Client: Which surface of the target, a DUF4440 domain-containing protein from Cyclobacteriaceae, does this nanobody cover?

Target: MDDVLITTGAGTLISGKKALQDYIKRASGPKMYWIRTPEEIKVNPESKLAWETGTWKGYFEDSDKPVVGGNYSAQWTKKSGIWLIQSQLFVTLTLE

Starting nanobody: QVQLVESGGGLVQAGGSLRLSCAASGRTDSIDLMGWFRQAPGKERDIVAAISVLSGITYYADSVKGRFTISRDNAKNTVYLQMNSLKPEDTAVYYCNAIRINPGTGRVYNSWGQGTQVTVSS

Backbone model:
């Protein structure tokens, strides 16, 4: 989305598609991959909004063992005629 | 801002042991992982081991599994790398690392220490 809003785990606000792309280009560090598992999606067709919640896990690139994870939520919007993520919130929790 | 201070490097004969320490200070409440990387001359900086702050889950590169152990003292915000059965190929500058994760962007952000030299003679 051109007007996407994302908060980082450290509270940094990233507003808009360009700012998100620029933020991603500046990131560096060990290669990791992420798996999100949706657990619930609720849609309000009148407002053209959807609410998604689920879990997430992070892995070092050459491992199938998660080292970090938690819960997430996402708000989707059909503002442009297709469903796009408008915002995402993440929290790191203890893995069991 | 996170400050990381390493100690414990040095010269050791093959088969020997060293213990590296890294004390973290400053804004440590946002750190998700702490770990160790190493860089040998002419090579890229590679991950050695990491530990998750909240869960204590560890990760080891294949080249050090069974020989190195990472641990953390939560009360002192300090991580340790116990290096046993050292080999000449372990010779490198070892860097302490603090990793902050943003799953929304899919990226990680690093703070680095200044590095400590480990030299393993044959």
């Amino acid at each position: 989305m051109d007007d996407v809003l994302i908060t980082t785990g450290a509270g940094t606000l990233i507003s808009g598609k360009k700012a998100l792309q620029d933020y991603i280009k500046r990131a560096s560090g060990p290669k990791m991959y992420w798996i999100r598992t949706p657990e619930e999606i609720k849609v309000n067709p009148e407002s053209k909004l959807a609410w998604e919640t689920g879990t997430w896990k992070g892995y070092f690139e050459d491992s199938d063992k998660p080292v970090v994870g938690g819960n997430y939520s996402a708000q989707w919007t059909k503002k442009s005629g297709i469903w796009l993520i408008q915002s995402q919130l993440f929290v790191t929790l203890t893995l069991e | 801002q996170v400050q990381l201070v390493e100690s414990g490097g040095g010269l050791v004969q093959a088969g020997g042991s060293l213990r590296l320490s890294c004390a973290a200070s400053g804004r440590t409440d946002s750190i998700d992982l702490m770990g160790w990387f190493r860089q040998a001359p002419g090579k890229e900086r590679d991950i050695v081991a990491a530990i998750s702050v909240l869960s204590g889950i560890t990760y080891y590169a294949d080249s050090v599994k069974g020989r190195f152990t990472i641990s953390r003292d939560n009360a002192k915000n300090t991580v340790y790398l116990q290096m046993n059965s050292l080999k000449p190929e372990d010779t490198a500058v070892y860097y302490c690392n603090a990793i902050r994760i943003n799953p929304g962007t899919g990226r990680v952000y690093n703070s680095w220490g200044q590095g400590t030299q480990v030299t393993v003679s044959s």

Consultant: It covers a largely hydrophobic stretch of strands and neighbouring loops. CDR3 lies on the target's Trp34, Trp56 and Phe90, CDR2 runs from Phe60 to Leu95, and CDR1 touches Met32, Val67 and Thr92. Numbering is sequential along each chain, not an antibody scheme. All structures and binding outcomes here are computed estimates, and none has been measured.

Client: The first step is p.Ser52Gly/p.Arg107Tyr. The binder's Ser52 grazes the target's Val67, and Arg107 has no lasting partner. Would these swaps strengthen the grip?

Consultant: No, the predicted grip weakens, and no reliable pose emerges. Such sparse contacts don't explain the loss, so the starting design remains the running best.

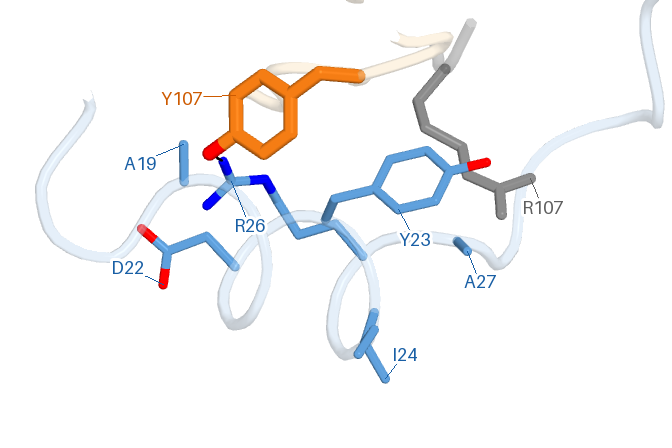
The swap p.Arg107Tyr near the target's Tyr23, Ile24 and Ala27, with the old side chain gray, the new one orange and target residues blue. Here and below, any dashes link polar atoms that lie close in one sampled model; the text follows the consensus of the predictions, so the two can differ.

Client: In CDR2, Ile57 rests on the target's Lys65, Val67 and Leu95, while Tyr59 lies against Phe60 and Ser63 and hydrogen-bonds to Asp62. CDR3's Gly106 skims Trp34. Does p.Ile57Phe/p.Tyr59Phe/p.Gly106Ala enhance binding?

Consultant: No, it reduces predicted binding and leaves the pose uncertain. Losing the tyrosine hydroxyl removes that hydrogen bond, but reshaping position 57 or restricting the glycine's backbone could also matter.

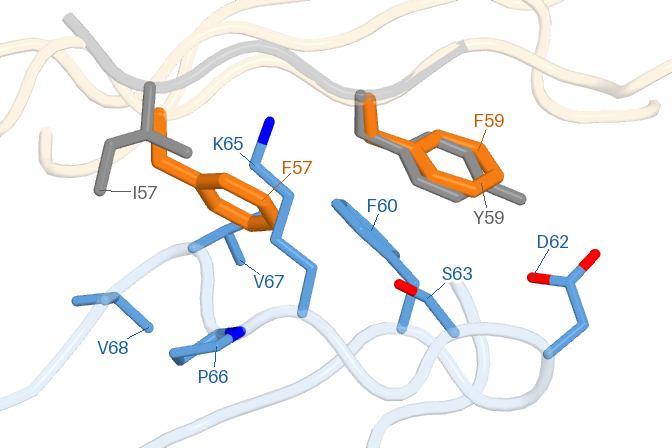
The swaps p.Ile57Phe/p.Tyr59Phe, overlaid on the earlier pose, beside the target's Phe60, Asp62 and Val67.

Client: Is p.Ile57Val/p.Val108Pro likely to make the binder stickier? Ile57 has those same partners, and Val108 only brushes the target's Trp34.

Consultant: No, it is predicted to be less sticky, with no dependable placement. Valine shortens the reach at 57, while proline constrains CDR3 and removes a backbone NH. Either could be responsible.

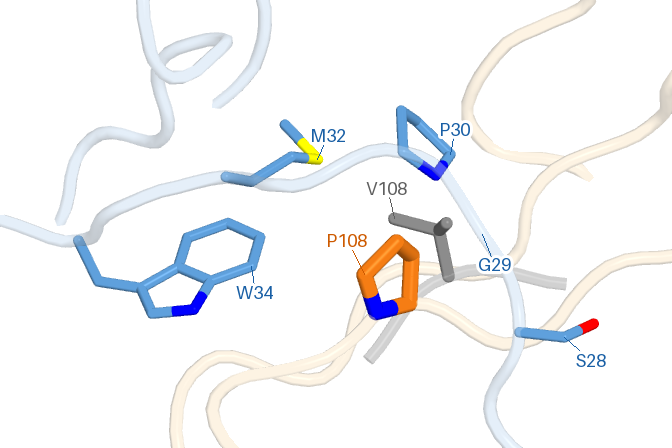
The swap p.Val108Pro beside the target's Gly29, Pro30 and Trp34.

Client: The binder's Arg100, in CDR3, makes no consistent target contact. Say whether p.Arg100Glu hurts or helps.

Consultant: Neither, in the predictions, so the running best stands. Glu100 does hydrogen-bond to the target's Thr8 and Thr12, and Ile101 gains a backbone bond to Gly9. The cost of taking a carboxylate out of water may offset those bonds.

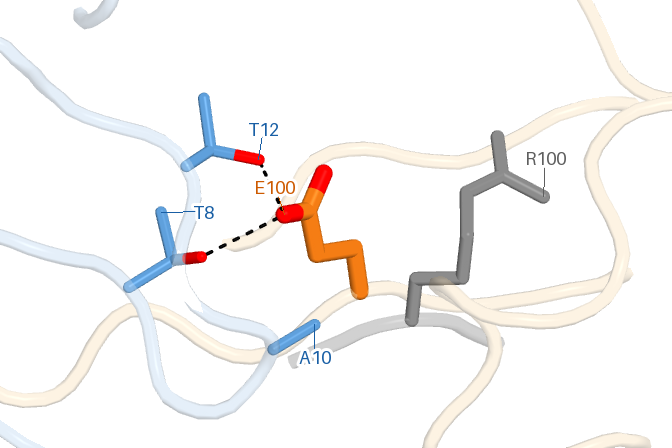
The swap p.Arg100Glu beside the target's Thr8, Ala10 and Thr12.

Client: The binder's Ala50 sits against the target's Phe60, and Pro103 against Trp56 and Phe90. Does p.Ala50Gly/p.Pro103Met compromise recognition?

Consultant: Yes, predicted recognition suffers, and the binder finds no convincing position. Glycine removes a small packing surface, and methionine replaces a rigid ring with a flexible chain. Their effects can't be separated here.

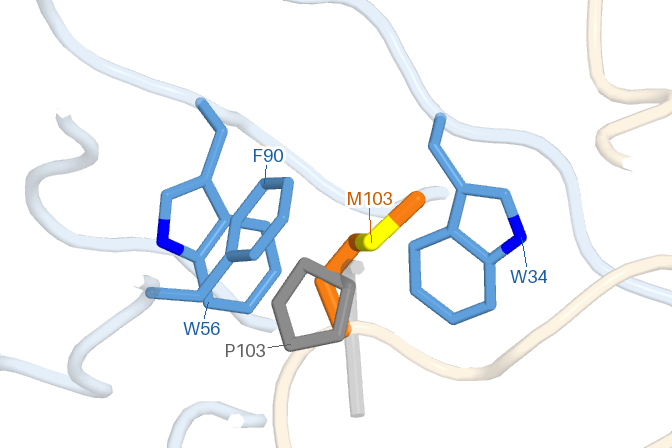
The swap p.Pro103Met beside the target's Trp34, Trp56 and Phe90.

Client: Would p.Thr58Ser/p.Tyr59Arg/p.Tyr109Asn strengthen the grip? The binder's Thr58 bonds through its backbone to the target's Lys65, Tyr59 meets Phe60, Asp62 and Ser63, and Tyr109 has no regular partner.

Consultant: No, the modelled grip weakens and the pose is unreliable. Serine could still make a backbone bond, so losing the aromatic ring against Phe60 is a plausible, though unisolated, cause.

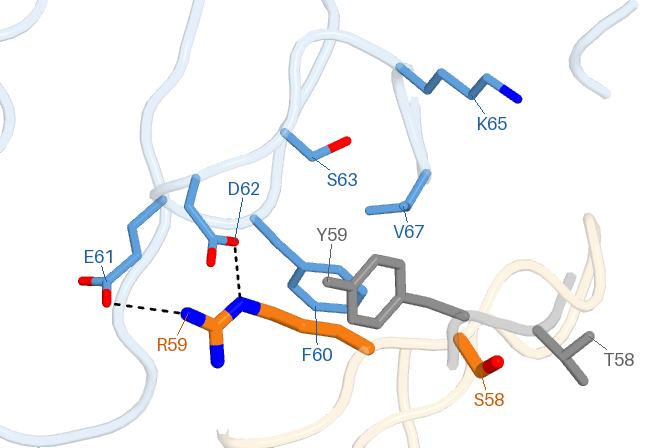
The swaps p.Thr58Ser/p.Tyr59Arg near the target's Phe60, Asp62 and Lys65.

Client: Does p.Tyr109Leu alone, at that unengaged CDR3 position, enhance binding?

Consultant: No, predicted binding is essentially unaltered, and the swap isn't kept. Leu109 just grazes Tyr23 on the target's helix, probably burying too little surface to matter.

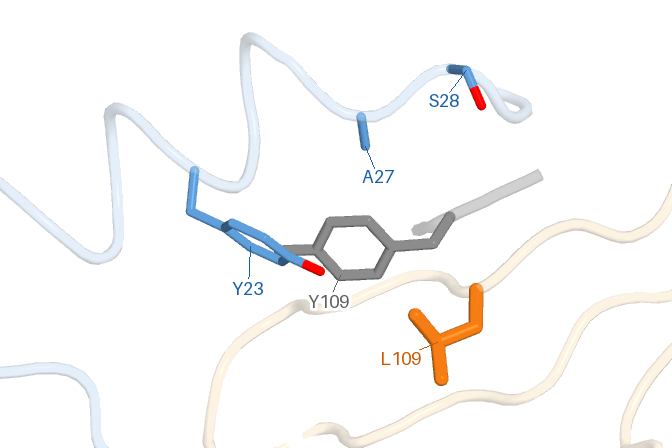
The swap p.Tyr109Leu near the target's Tyr23, Ala27 and Ser28.

Client: The binder's Asn110 lightly touches the target's Ser28, Gly29 and Pro30. Is p.Asn110Ser likely to make it stickier?

Consultant: Yes, it is predicted to be stickier and becomes the running best. Ser110 hydrogen-bonds to the backbone of Ser28, including through its own backbone. The smaller side chain may let CDR3 settle closer to this loop.

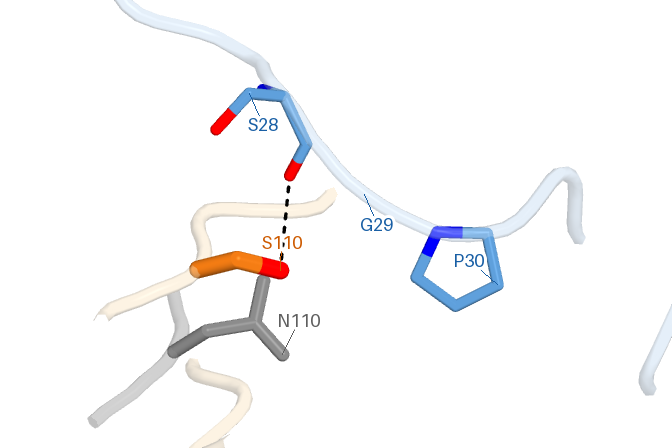
The swap p.Asn110Ser beside the target's Ser28, Gly29 and Pro30.

Client: Now the binder's Leu33 contacts the target's Met32, Val67 and Val68; Ile101 contacts Trp34, Trp56 and Val68; and Pro103 contacts Trp56 and Phe90. Say whether p.Leu33Glu/p.Ile101Val/p.Pro103Ser hurts or helps.

Consultant: It hurts predicted binding badly, leaving no trustworthy pose. Putting a charge at 33 and a hydroxyl at 103 against greasy surfaces seems costlier than trimming 101, though the swaps come together.

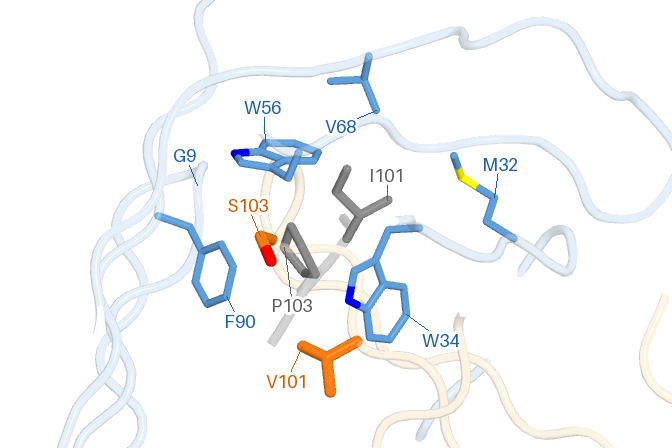
The swaps p.Ile101Val/p.Pro103Ser near the target's Trp34, Trp56, Val68 and Phe90.

Client: Does p.Pro103Asp by itself, replacing the ring against the target's Trp56 and Phe90, compromise recognition?

Consultant: Yes, severely in the predictions, with no settled pose. Aromatic faces offer a carboxylate little compensation for losing water. The variants with methionine and serine here also lost ground, consistent with proline supplying both compact packing and loop shape.

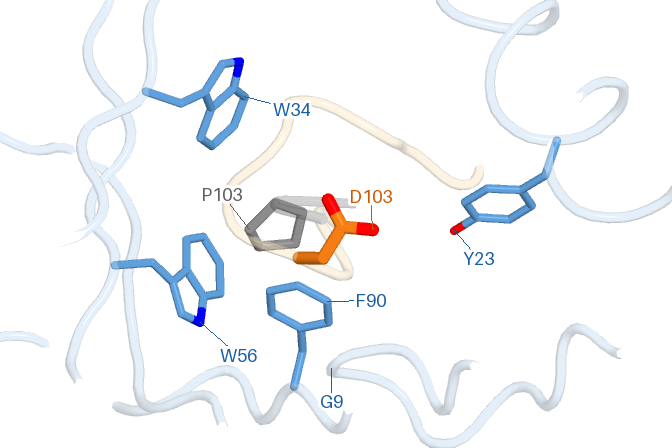
The swap p.Pro103Asp beside the target's Trp34, Trp56 and Phe90.

Client: Would p.Ser52Asp/p.Ile101Thr/p.Asn102Asp strengthen the grip? The binder's Ser52 skims the target's Val67 and Val68, Ile101 lies on Trp34, Trp56 and Val68, and Asn102 leans on Thr8 and Tyr23.

Consultant: No, the predicted grip is far weaker, and the placement is uncertain. Added charges and a hydroxyl within the hydrophobic patch could all be expensive to bury.

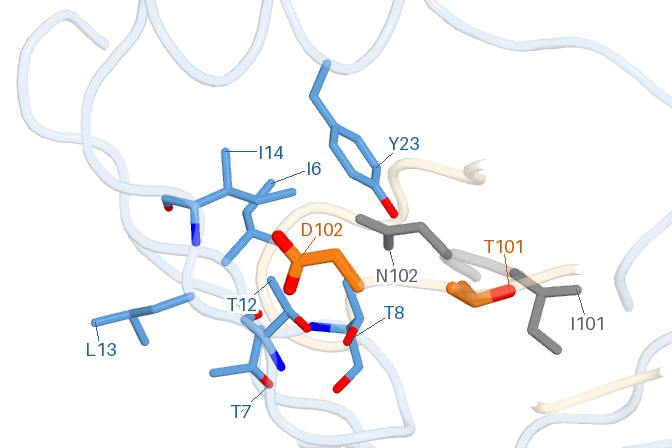
The swaps p.Ile101Thr/p.Asn102Asp, overlaid on the earlier pose, near the target's Thr8, Thr12 and Tyr23.

Client: The binder's Arg100 still lacks a partner, and Ile101 sits as before. Val108 now shares a backbone bond with the target's Ser28 and rests on Gly29, Pro30 and Met32. Does p.Arg100Glu/p.Ile101Val/p.Val108Thr enhance binding?

Consultant: Yes, it greatly enhances predicted binding, and all these swaps enter the running best. Glu100 hydrogen-bonds to Thr8 and Thr12. Val101 keeps the hydrophobic partners and adds a backbone bond to Gly9. Thr108, similar to valine in shape but bearing a hydroxyl, bonds to the backbone of Gly29 and Pro30 as well as Ser28. CDR3 seems better fastened on both sides of its hydrophobic centre. Glu100 alone was neutral earlier, and no single swap can take the credit.

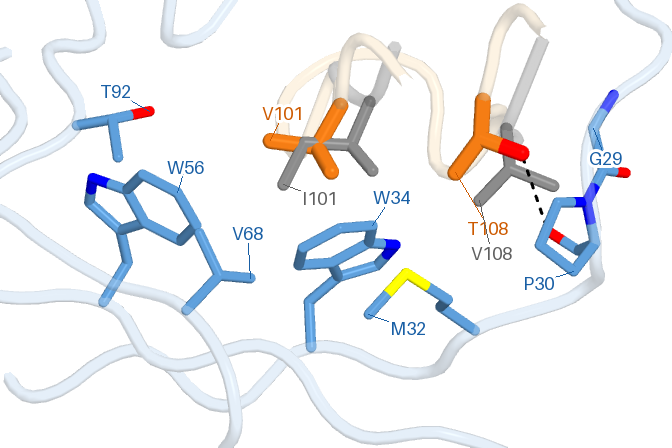
The swaps p.Ile101Val/p.Val108Thr near the target's Gly29, Pro30, Trp34 and Trp56.

Client: CDR1's Asp29 brushes the target's Ala10, and the binder's Tyr109 now rests on Arg26. Is p.Asp29Arg/p.Tyr109Leu likely to make it stickier?

Consultant: Yes, the prediction is stickier, and both swaps join the running best. Arg29 still only brushes Ala10, while Leu109 packs against both Tyr23 and Arg26. Meanwhile, Ser110 loses its backbone bond to Ser28, and the binder's Thr105 eases off Leu20. Leucine may suit the helix better now, but it was neutral alone earlier, so the charge reversal could contribute.

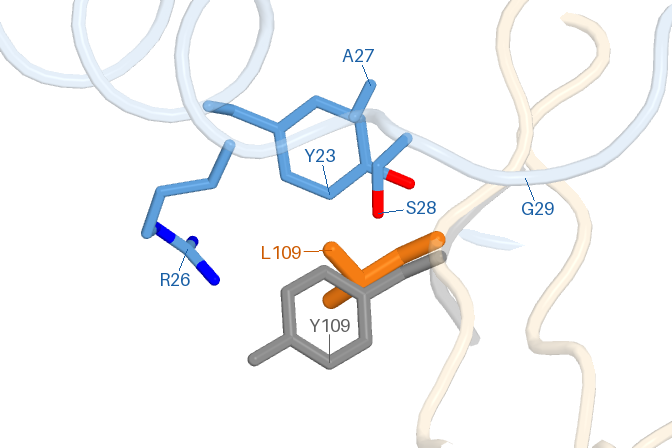
The swap p.Tyr109Leu beside the target's Tyr23, Arg26 and Ala27.

Client: Say whether p.Thr105Ala hurts or helps. That CDR3 threonine only lightly touches the target's Ile6, Leu20 and Tyr23.

Consultant: It helps predicted binding and is carried into the running best. Ala105 merely grazes Leu20, while Thr108 gains packing against Trp34. Removing a branched, polar side chain near hydrophobic residues may let the loop seat better.

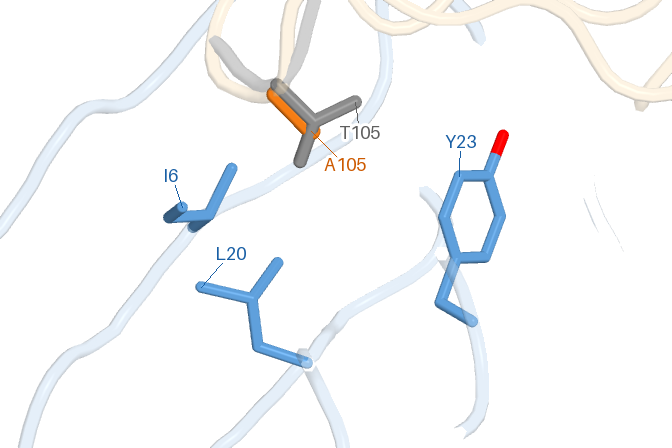
The swap p.Thr105Ala near the target's Ile6, Leu20 and Tyr23.

Client: The binder's Ala50 still sits against the target's Phe60. Does p.Ala50Thr compromise recognition?

Consultant: No, predicted recognition is about the same, and alanine stays. Thr50 also rests on Phe60, suggesting room for a slightly larger side chain but little to gain.

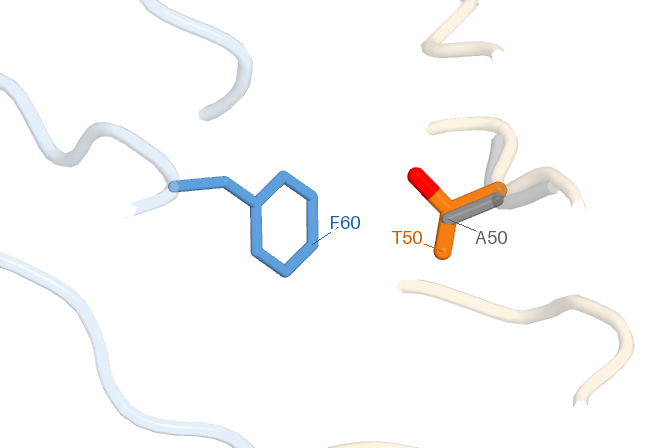
The swap p.Ala50Thr beside the target's Phe60.

Client: The binder's Val101 has its backbone bond to the target's Gly9 and nestles against Trp34, Trp56 and Val68. Would p.Val101Met strengthen the grip?

Consultant: No, the modelled grip weakens sharply. Met101 keeps Gly9, Trp56 and Val68 but trades Trp34 for Met32, and Thr108 loses a hydrogen bond to the Gly29 backbone. Hydrophobicity alone seems insufficient: the site appears to prefer the compact, branched shape of valine or isoleucine.

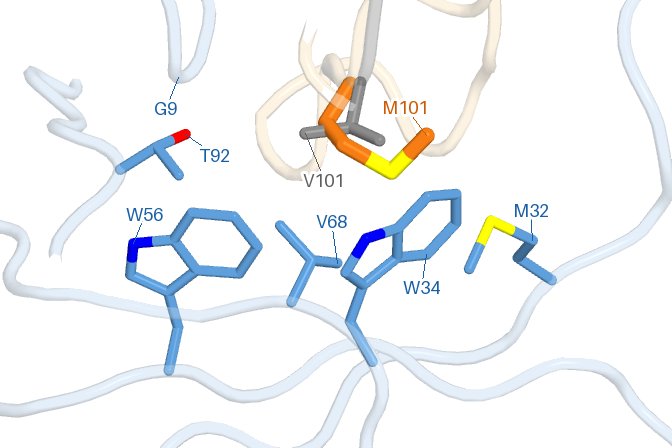
The swap p.Val101Met among the target's Met32, Trp34, Trp56 and Val68.

Client: The binder's Leu54 lies on the target's Leu93 and Thr94, Tyr59 on Phe60 and Ser63, and Leu109 on Tyr23 and Arg26. Does p.Leu54Trp/p.Tyr59Arg/p.Leu109Tyr enhance binding?

Consultant: No, predicted binding falls steeply, so none is kept. Trp54 shifts onto Thr92, with a backbone bond to Thr94. Arg59 lies along Phe60, Lys65 and Val67, hydrogen-bonding to Ser63 and the Lys65 backbone. Tyr109 loses Tyr23. The new bonds may not repay the disturbed packing, but the culprit is unresolved.

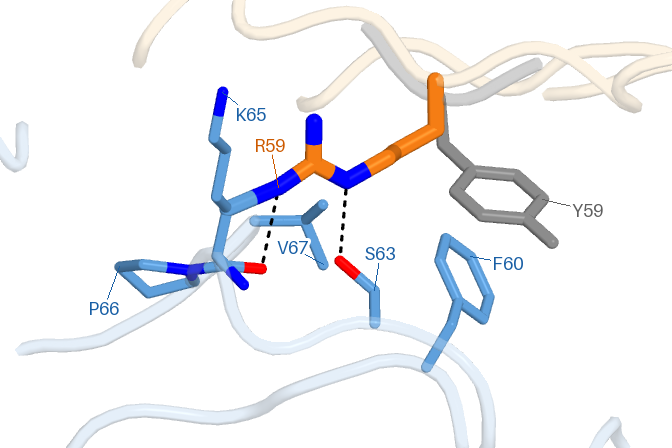
The swap p.Tyr59Arg beside the target's Phe60, Ser63, Lys65 and Val67.

Client: Which design is best overall?

Consultant: The one carrying p.Asp29Arg/p.Arg100Glu/p.Ile101Val/p.Thr105Ala/p.Val108Thr/p.Tyr109Leu/p.Asn110Ser. It is predicted to bind far better than the start, with a confidently modelled interface.

Final nanobody: QVQLVESGGGLVQAGGSLRLSCAASGRTRSIDLMGWFRQAPGKERDIVAAISVLSGITYYADSVKGRFTISRDNAKNTVYLQMNSLKPEDTAVYYCNAIEVNPGAGRTLSSWGQGTQVTVSS

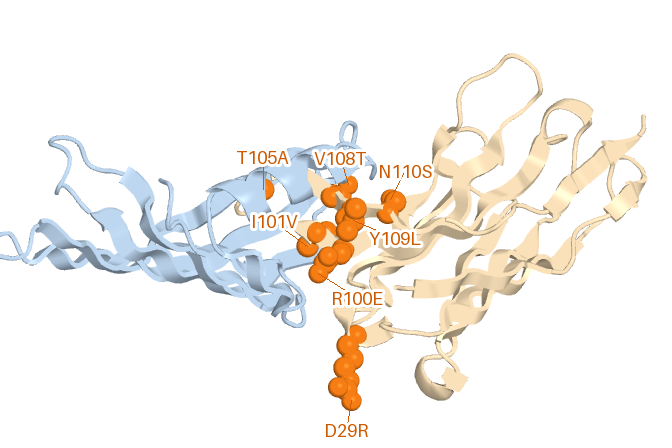
The whole final complex, with the target pale blue, the binder pale orange and side chains that differ from the start as orange spheres.

Client: So what does this target want from a binder?

Consultant: The predictions favor a compact hydrophobic centre in CDR3: a small, branched side chain at 101 and proline at 103, together covering the target's Trp34, Trp56, Val68 and Phe90. Small residues suit binder positions 105 and 110.

Around that centre, they favor the combination of Glu100 bonding to the target's Thr8 and Thr12, Thr108 bonding to the backbone of Gly29 and Pro30, and Leu109 against the helix at Tyr23 and Arg26.

Elsewhere, they favor keeping the binder's Leu33 against Met32 and Val67, Leu54 against Leu93, Ile57 against Val67 and Leu95, and Tyr59 and a small residue at 50 against Phe60, although most of that evidence comes from combined swaps.

They disfavor aspartate at 103, methionine at 101 and, less certainly, other charged or polar groups facing the hydrophobic patch. Extra hydrogen bonds alone don't assure a predicted gain.